Mutational analysis of a nanobody designed against the molybdopterin synthase sulfur carrier subunit

The target was the molybdopterin synthase sulfur carrier subunit from Rhodococcus.

Target sequence: MVEVRYFAGAKDASGCASETFELPEGSDLTALRAAVLDRHGTALEDVLRVSAFLVGDALTRDLSTTVGDRVDVLPPFAGG

Starting nanobody (numbered sequentially, not by an antibody scheme): EVQLVESGGGVVQPGGSLRLSCAASGSTGNILIMAWYRQAPGKQRELVALIYDFVPLKSADSVKGRFTISRVNAKDTVYLQMNSLRPEDTALYYCYMDFLTGKEYKEYWGQGTLVTVSS

A model of the two together, with the target as the first chain:
């Protein structure tokens, strides 16, 4: 189980502040992004493209990063 | 170009407090993330606290309830208030900021400020 938390524009576009996904052990952010887009459709595509991700204690934009129990989706500051 | 200038480090007794500050200078663009990291001798660099916009999002479990990250609304300055310091908090503390300039994301790191907690 991977908890995904959405902030700013990602929260607005997804319609939720957080949710969980079941991903195979060892899945990376590429797999998580695909699962998110599968659930929410293309509404999140642009937001995810410009977002950074907080994976555990690692802030990254490298989609090959293996996900753990929690990922925070951090788009550019809203309104800016 | 952006330069990060840290200050506030020093030597303090266990139980004491320090306030670290970091200011971005130059053209900053849109700031995405501000954070503090630390690296103790022989250890990997670890995230201490991270602030997204004006919302503290994450602190290391080992500092929860003791350290507070904040930023100044009118400036690109981030602070780390460190209370109830312990010897294991001894480390080089790095300021981190992530900026969106045009279509390019840039990560900036300070040179580090040393915090020593000794009895």
């Amino acid at each position: 189980m991977v908890e995904v938390r959405y902030f700013a524009g990602a929260k607005d576009a997804s319609g939720c502040a957080s949710e969980t996904f079941e991903l195979p052990e060892g899945s990376d952010l590429t797999a998580l992004r695909a699962a998110v887009l599968d659930r929410h459709g293309t509404a999140l595509e642009d937001v995810l493209r410009v977002s950074a991700f907080l994976v555990g204690d690692a802030l990254t934009r490298d989609l090959s990063t293996t996900v753990g129990d929690r990922v925070d989706v951090l788009p550019p500051f809203a309104g800016g | 170009e952006v330069q990060l200038v840290e200050s506030g480090g020093g030597v303090v007794q266990p139980g004491g407090s320090l306030r670290l500050s970091c200011a971005a200078s130059g053209s900053t663009g849109n700031i995405l993330i501000m954070a503090w990291y630390r690296q103790a001798p022989g250890k990997q660099r670890e995230l201490v606290a991270l602030i997204y916009d004006f919302v503290p999002l994450k602190s290391a479990d080992s500092v929860k309830g003791r350290f507070t990250i904040s930023r100044v609304n009118a400036k690109d300055t981030v602070y780390l208030q460190m209370n109830s310091l312990r010897p294991e908090d001894t480390a080089l503390y790095y300021c981190y900021m992530d900026f969106l300039t045009g279509k390019e994301y840039k990560e900036y790191w300070g040179q580090g400020t040393l915090v020593t907690v000794s009895s």

All structures and binding effects described here came from computation, and none was measured.

(1) The L50H mutation in CDR2 lowered predicted affinity relative to the starting nanobody. Binder Leu50 had rested against target Leu59, whereas the histidine variant could not be placed reliably on the target. A polar ring was probably a poor partner for this aliphatic strand residue. The starting sequence remained the working design.

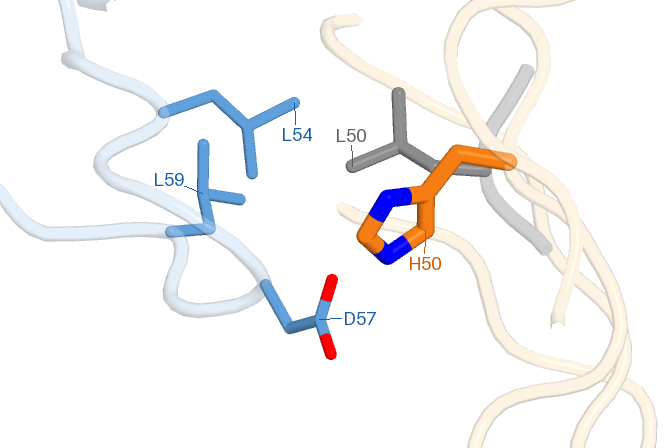
L50H with target Leu54, Asp57 and Leu59, showing the old side chain in gray, the new one in orange and target residues in blue. Dashes in these pictures mark polar contacts in a single prediction; the text goes by what most predictions agree on, which may be fewer bonds.

(2) With L50I, predicted affinity was essentially unchanged. Isoleucine met target Leu54 instead of Leu59, and binder Tyr52 lost its contact with target Phe77. Trading one hydrophobic neighbor for another appeared to cost little, and Leu50 was retained.

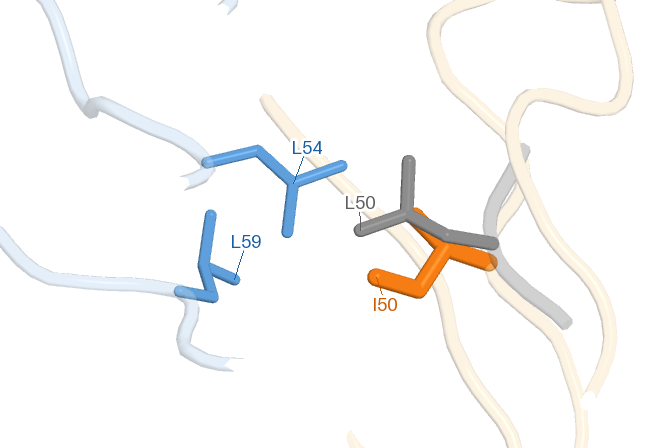
L50I with target Leu54 and Leu59.

(3) The CDR1 variant N30S/L32N had higher predicted affinity and became the working design. Binder Leu32 had contacted target Pro76; Asn32 kept that contact, extended it to Phe77 and hydrogen-bonded to the Phe77 backbone. Binder residue 30 stayed peripheral, grazing target Gly80 as asparagine and Phe77 and Gly79 as serine. Elsewhere, binder Leu57 reached target Leu54, while Tyr52 parted from target Phe77 and Tyr105 lost its packing and hydrogen bond with target Val50. An amide pairing with the backbone of the target's tail was a plausible source of the gain, although the mutations were not tested separately.

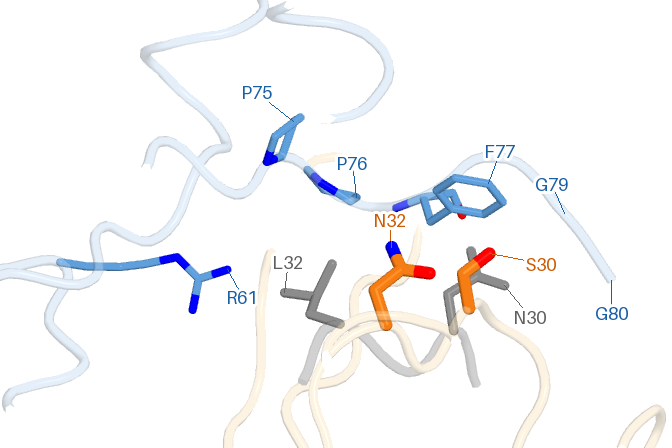
N30S/L32N with target Arg61, Pro75, Pro76, Phe77, Gly79 and Gly80.

(4) L50R/D53S gave far lower predicted affinity and was discarded. Binder Leu50 and Asp53 had lain against target Leu59 and Phe77, respectively, but the variant yielded no dependable model of the complex. Given the result for histidine, a charged arginine facing target Leu59 was the likelier cause, though a contribution from Ser53 in the binder could not be excluded.

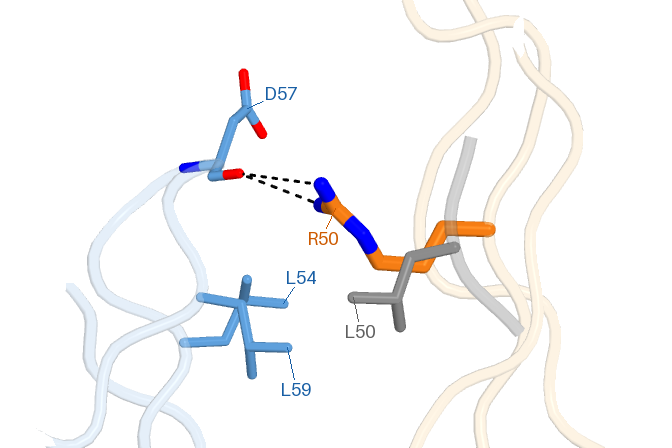
L50R with target Leu54, Asp57 and Leu59.

(5) Predicted affinity stayed about level with K58N/Y105W. Binder Lys58 had touched target Leu54 and formed a salt bridge with Asp57. Asparagine still touched Leu54 and made hydrogen bonds to Asp57 and the Gly56 backbone, which may have compensated for the lost charge pair. Binder Trp105 leaned on target Arg61 as the tyrosine had. Further contacts appeared, from binder Leu47, Tyr52 and Glu107 to target Asp57, Phe77 and Arg61, respectively, without net benefit. Neither mutation was kept.

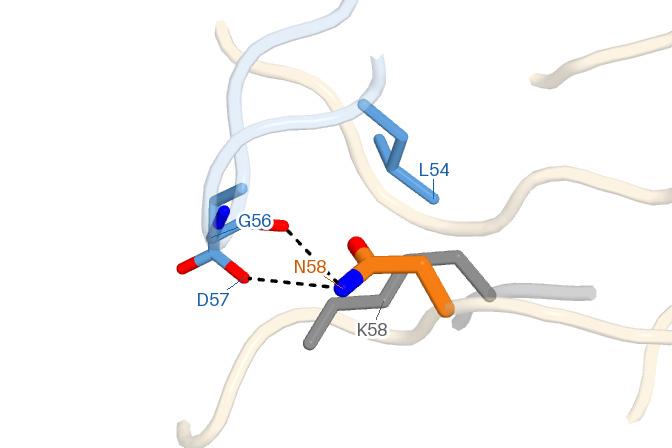
K58N with target Leu54, Gly56 and Asp57.

(6) For Y52L/D98V, predicted affinity was lower, and the working design stood. Binder Tyr52 had nestled among target Phe7, Ala8 and Leu74 while hydrogen-bonding to the Pro75 backbone, and binder Asp98 had formed a salt bridge with target Arg61. The variant's placement was too uncertain to assign new contacts. Leucine lacks both the ring and the hydroxyl of tyrosine, which could account for the decline, but this variant alone did not separate the two mutations.

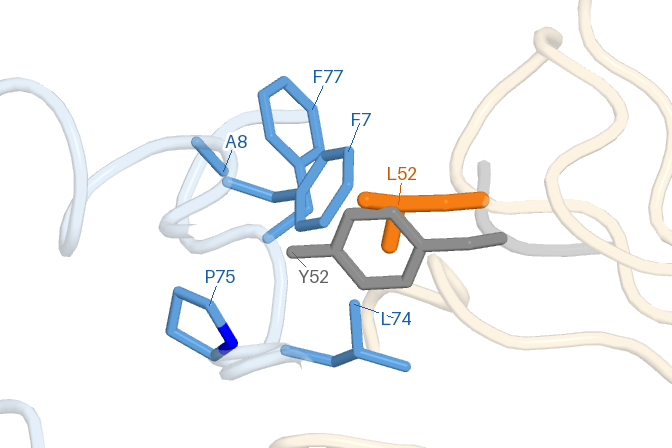
Y52L with target Phe7, Ala8, Leu74, Pro75 and Phe77.

(7) Y52S/L57D, both in CDR2, lowered predicted affinity sharply and was rejected. Binder Tyr52 and Leu57 had jointly covered target Phe7 and Leu74, with the leucine also reaching target Leu54. No reliable bound arrangement emerged for the variant. Shrinking one side chain and charging the other presumably left this hydrophobic strand surface without a suitable cover.

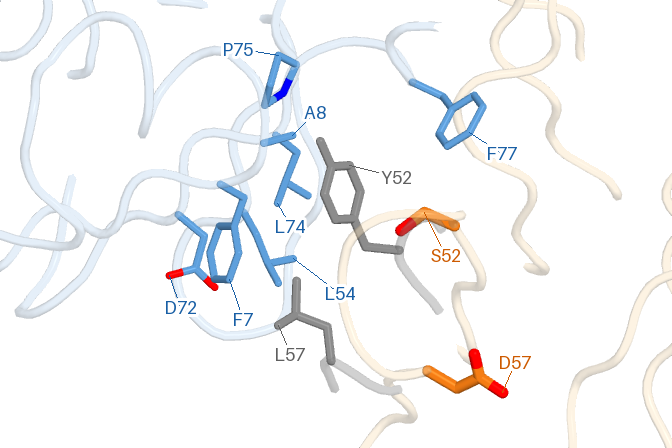
Y52S/L57D with target Phe7, Ala8, Leu54, Asp72, Leu74, Pro75 and Phe77.

(8) The I33S/L57F variant showed lower predicted affinity and was set aside. Binder Ile33 had spanned target Leu59 and Leu74, whereas serine only brushed Leu59. Binder Phe57 preserved the leucine's contacts with target Phe7, Leu54 and Leu74 and added Asp72. Binder Tyr105 gained target Pro76, but Leu50 and Asn32 lost their packing against target Leu59 and Phe77, respectively. Poorer coverage of target Leu59 suggested that the serine was responsible, although the bulkier phenylalanine might also have shifted the interface.

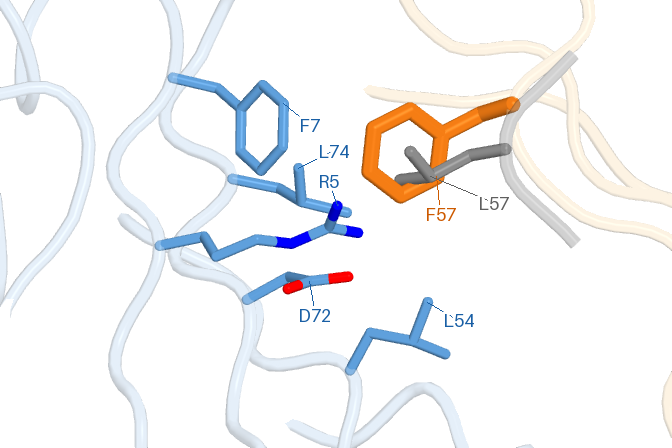
L57F with target Arg5, Phe7, Leu54, Asp72 and Leu74.

(9) K58R/Y96F made no appreciable difference to predicted affinity and was not adopted. Binder Arg58 stayed against target Leu54, formed salt bridges with Asp57 and Asp72, and hydrogen-bonded to the Gly56 backbone. It also approached target Arg5 and Arg70, whose like charge may have offset these interactions and the extra packing seen elsewhere. Binder Phe96 met target Leu59 just as Tyr96 had, suggesting that this contact did not need the hydroxyl.

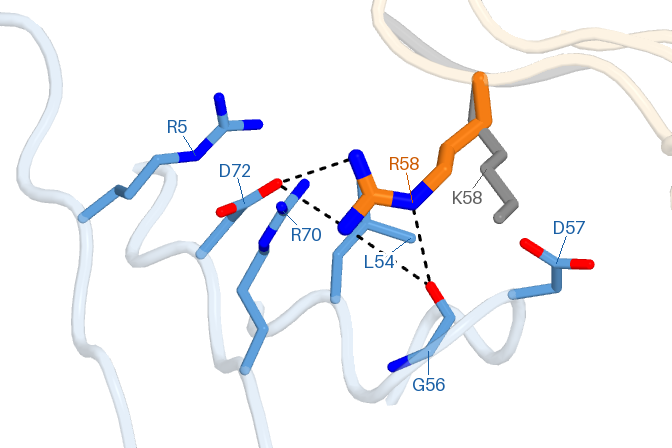
K58R with target Arg5, Leu54, Gly56, Asp57, Arg70 and Asp72.

(10) With K58Y, predicted affinity was higher, and the mutation entered the working design. Tyrosine lay against target Asp57, giving up the lysine's salt bridge and its contact with target Leu54, which binder Leu57 also ceased to touch. These contacts did not explain the gain. A rigid ring may have fitted this loop better than a flexible or small polar side chain; in any case, positive charge appeared dispensable here.

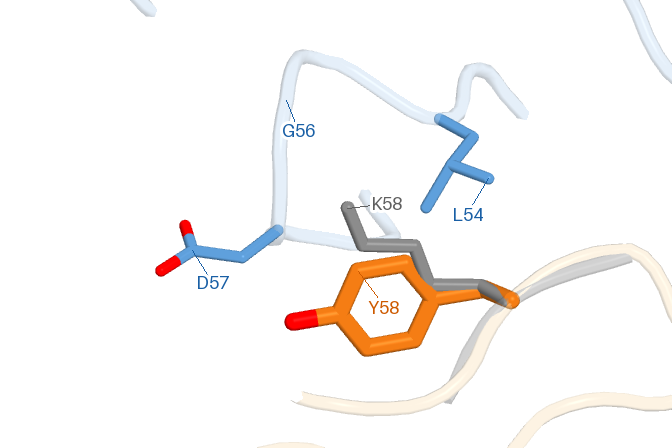
K58Y with target Leu54, Gly56 and Asp57.

(11) D53G/L100W raised predicted affinity, and both mutations were carried forward. In CDR3, Trp100 kept the leucine's contact with target Pro76 and extended to Val50. Binder Gly53 only skimmed target Phe77, against which Asp53 had packed, and binder Phe54 now met that ring. Binder Tyr58 also reached target Leu54, while Asn32 and Ile33 lost packing with target Phe77 and Leu74, respectively. Either the larger nonpolar surface of tryptophan or the removal of a carboxylate from beside an aromatic ring could have helped.

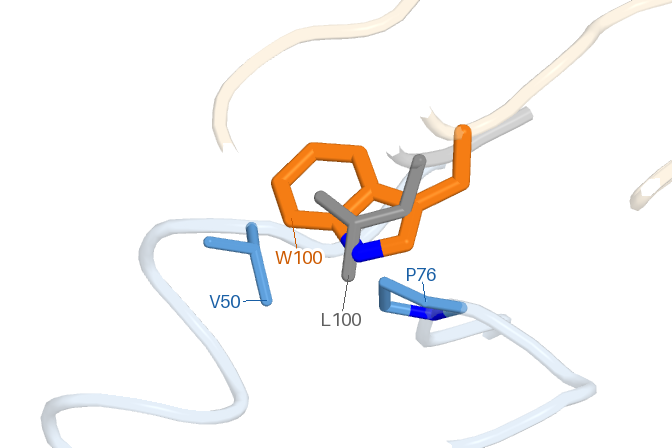
L100W with target Val50 and Pro76.

(12) The L50F variant roughly matched the working design in predicted affinity. Phenylalanine touched target Leu54 and Leu74 as well as Leu59, and binder Tyr58 gained a hydrogen bond to target Asp57. However, binder Tyr96 lost target Leu59, and binder Asn32 lost target Pro76. The larger hydrophobic side chain seemed to redistribute packing without improving it, so Leu50 stayed.

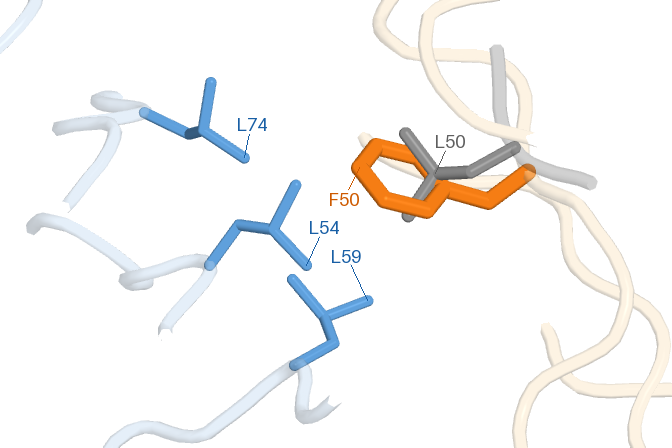
L50F with target Leu54, Leu59 and Leu74.

(13) D98L in CDR3 gave higher predicted affinity and was incorporated. The salt bridge from binder Asp98 to target Arg61 disappeared, and leucine made only glancing contact with target Ala52 and Leu59. Binder Asn32 and Ile33 regained target Phe77 and Leu74, respectively, while binder Phe54 left Phe77. Binder Tyr105, which had returned to target Val50 in the working design, shifted to Ser51. Leucine's own contacts hardly accounted for the result. Possibly, stripping water from an aspartate beside this nonpolar surface had cost more than the salt bridge repaid. The result also pointed to Y52L as the likelier liability in variant 6.

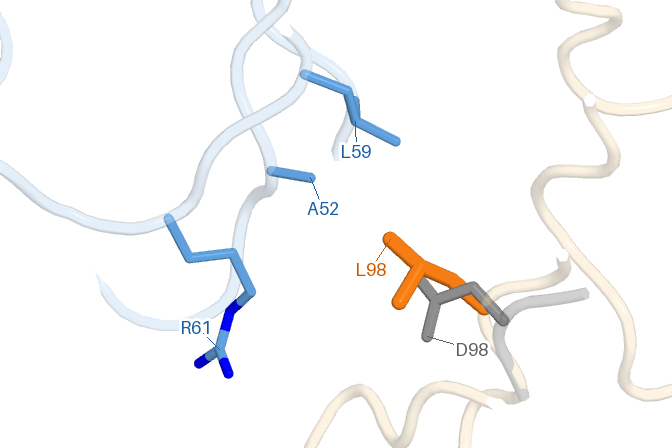
D98L with target Ala52, Leu59 and Arg61.

(14) For L50K, predicted affinity was much lower, and leucine was kept. Lysine hydrogen-bonded to the backbone of target Asp57 but abandoned Leu59. Binder Asn32 also lost its hold on target Pro76 and Phe77, bonding to the Pro75 backbone instead, and contacts regained by binder Phe54 and Tyr105 did not compensate. Together with the histidine, arginine, isoleucine and phenylalanine variants, this implied that position 50 needed a nonpolar side chain, even when a polar one could find a partner.

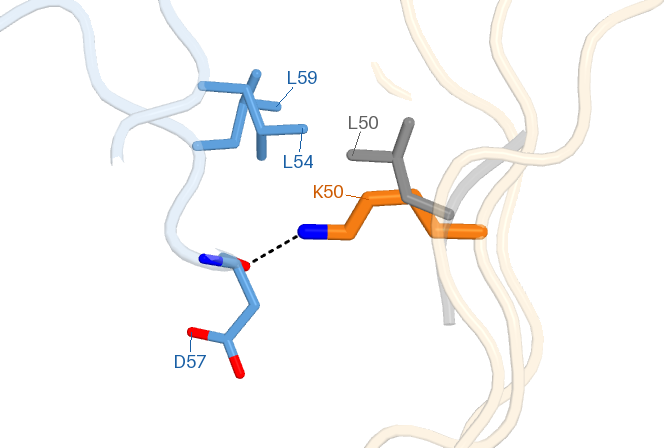
L50K with target Leu54, Asp57 and Leu59.

(15) G53I left predicted affinity about where it was and was not retained. Isoleucine made fuller contact with target Phe77 than glycine had, but binder Tyr52, which touched that ring in the working design, no longer did so. One contact apparently substituted for the other.

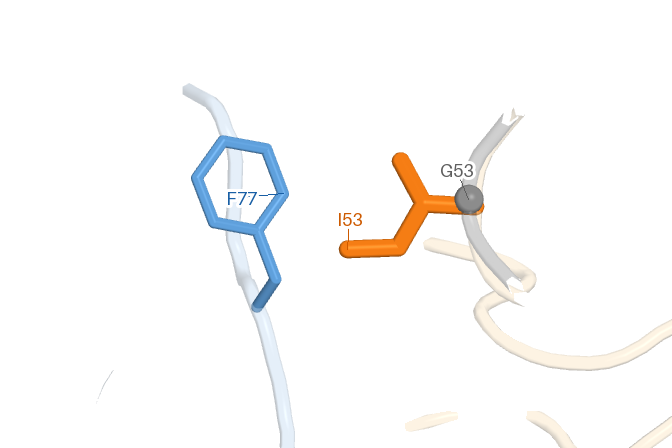
G53I with target Phe77.

(16) With G53V, predicted affinity showed no clear change. Valine, like isoleucine, engaged target Phe77 at the expense of binder Tyr52. Position 53 thus seemed to tolerate branched aliphatic side chains without profiting from them, and glycine remained.

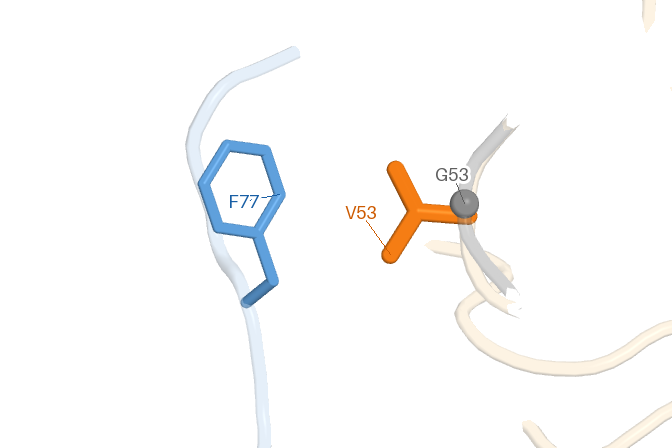
G53V with target Phe77.

(17) The reversion W100L was about neutral for predicted affinity, and Trp100 stayed in the working design. Leucine gave up target Val50, kept Pro76 and added Phe77 and Ala78, while binder Ser30 hydrogen-bonded to the backbone of target Gly79. Either hydrophobic residue appeared adequate. This hinted that removing binder Asp53 had mattered more in variant 11, although the intervening D98L made the comparison indirect.

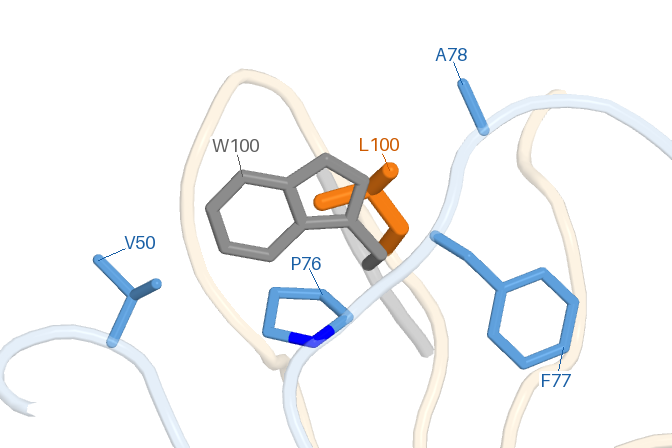
W100L with target Val50, Pro76, Phe77 and Ala78.

(18) F99V/E107D, both in CDR3, produced higher predicted affinity and became the working design. Binder residue 99 made no persistent target contact as either phenylalanine or valine. Binder Glu107 had likewise lacked a steady partner, whereas Asp107 formed a salt bridge with target Arg61. Binder Ser30 also gained a hydrogen bond to the backbone of target Gly79. Restoring an acidic partner for Arg61 was a plausible explanation, but an indirect effect of valine on the shape of CDR3 could not be ruled out.

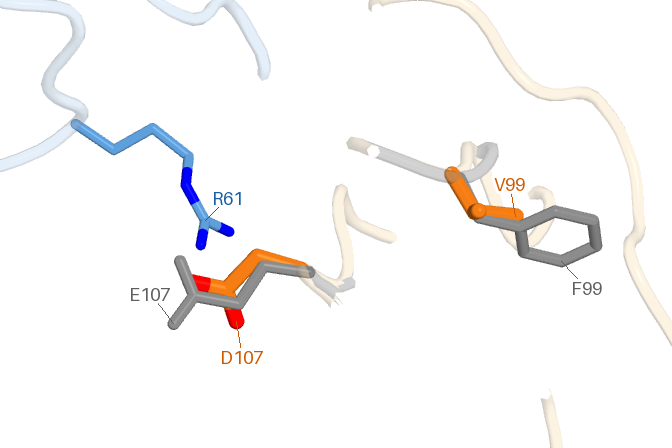
F99V/E107D with target Arg61.

Variant 18 was the best design overall, with far higher predicted affinity than the starting nanobody and a confidently modelled interface. It carried N30S/L32N/D53G/K58Y/D98L/F99V/L100W/E107D.

Final sequence: EVQLVESGGGVVQPGGSLRLSCAASGSTGSINIMAWYRQAPGKQRELVALIYGFVPLYSADSVKGRFTISRVNAKDTVYLQMNSLRPEDTALYYCYMLVWTGKEYKDYWGQGTLVTVSS

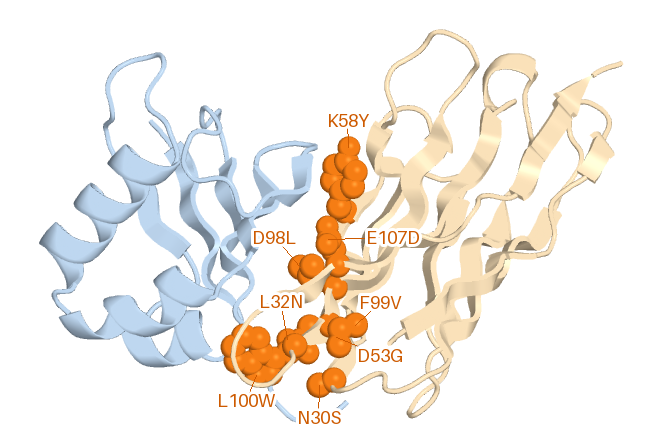
The final complex, with the target in pale blue, the binder in pale orange and side chains that differ from the start as orange spheres.

Overall, the predictions favored a hydrophobic cover for the target's strand residues Phe7, Leu54, Leu59 and Leu74. Binder Ile33, Leu50 and Tyr96 gathered around target Leu59, binder Tyr52 and Leu57 covered target Phe7 and Leu74, and binder Tyr58 lay over target Leu54 and Asp57. Position 50 accepted leucine, isoleucine or phenylalanine, and tyrosine fared best of the residues tried at 58.

Along the target's C-terminal tail, the models favored backbone hydrogen bonds, from binder Tyr52 and Tyr105 to target Pro75, Asn32 to target Phe77 and Ser30 to target Gly79, with tryptophan or leucine at binder position 100 against target Pro76. Glycine, valine and isoleucine served similarly at position 53. Target Arg61 was best matched by binder Tyr105 and an aspartate at 107, with leucine preferred over aspartate at 98.

The predictions argued against polar or charged residues at binder position 50 and, less directly because those mutations came in pairs, against serine at 33, loss of the tyrosine at 52 and aspartate at 57. A salt bridge was not in itself a reason to keep a residue, since replacing binder Lys58 with tyrosine and Asp98 with leucine each raised predicted affinity.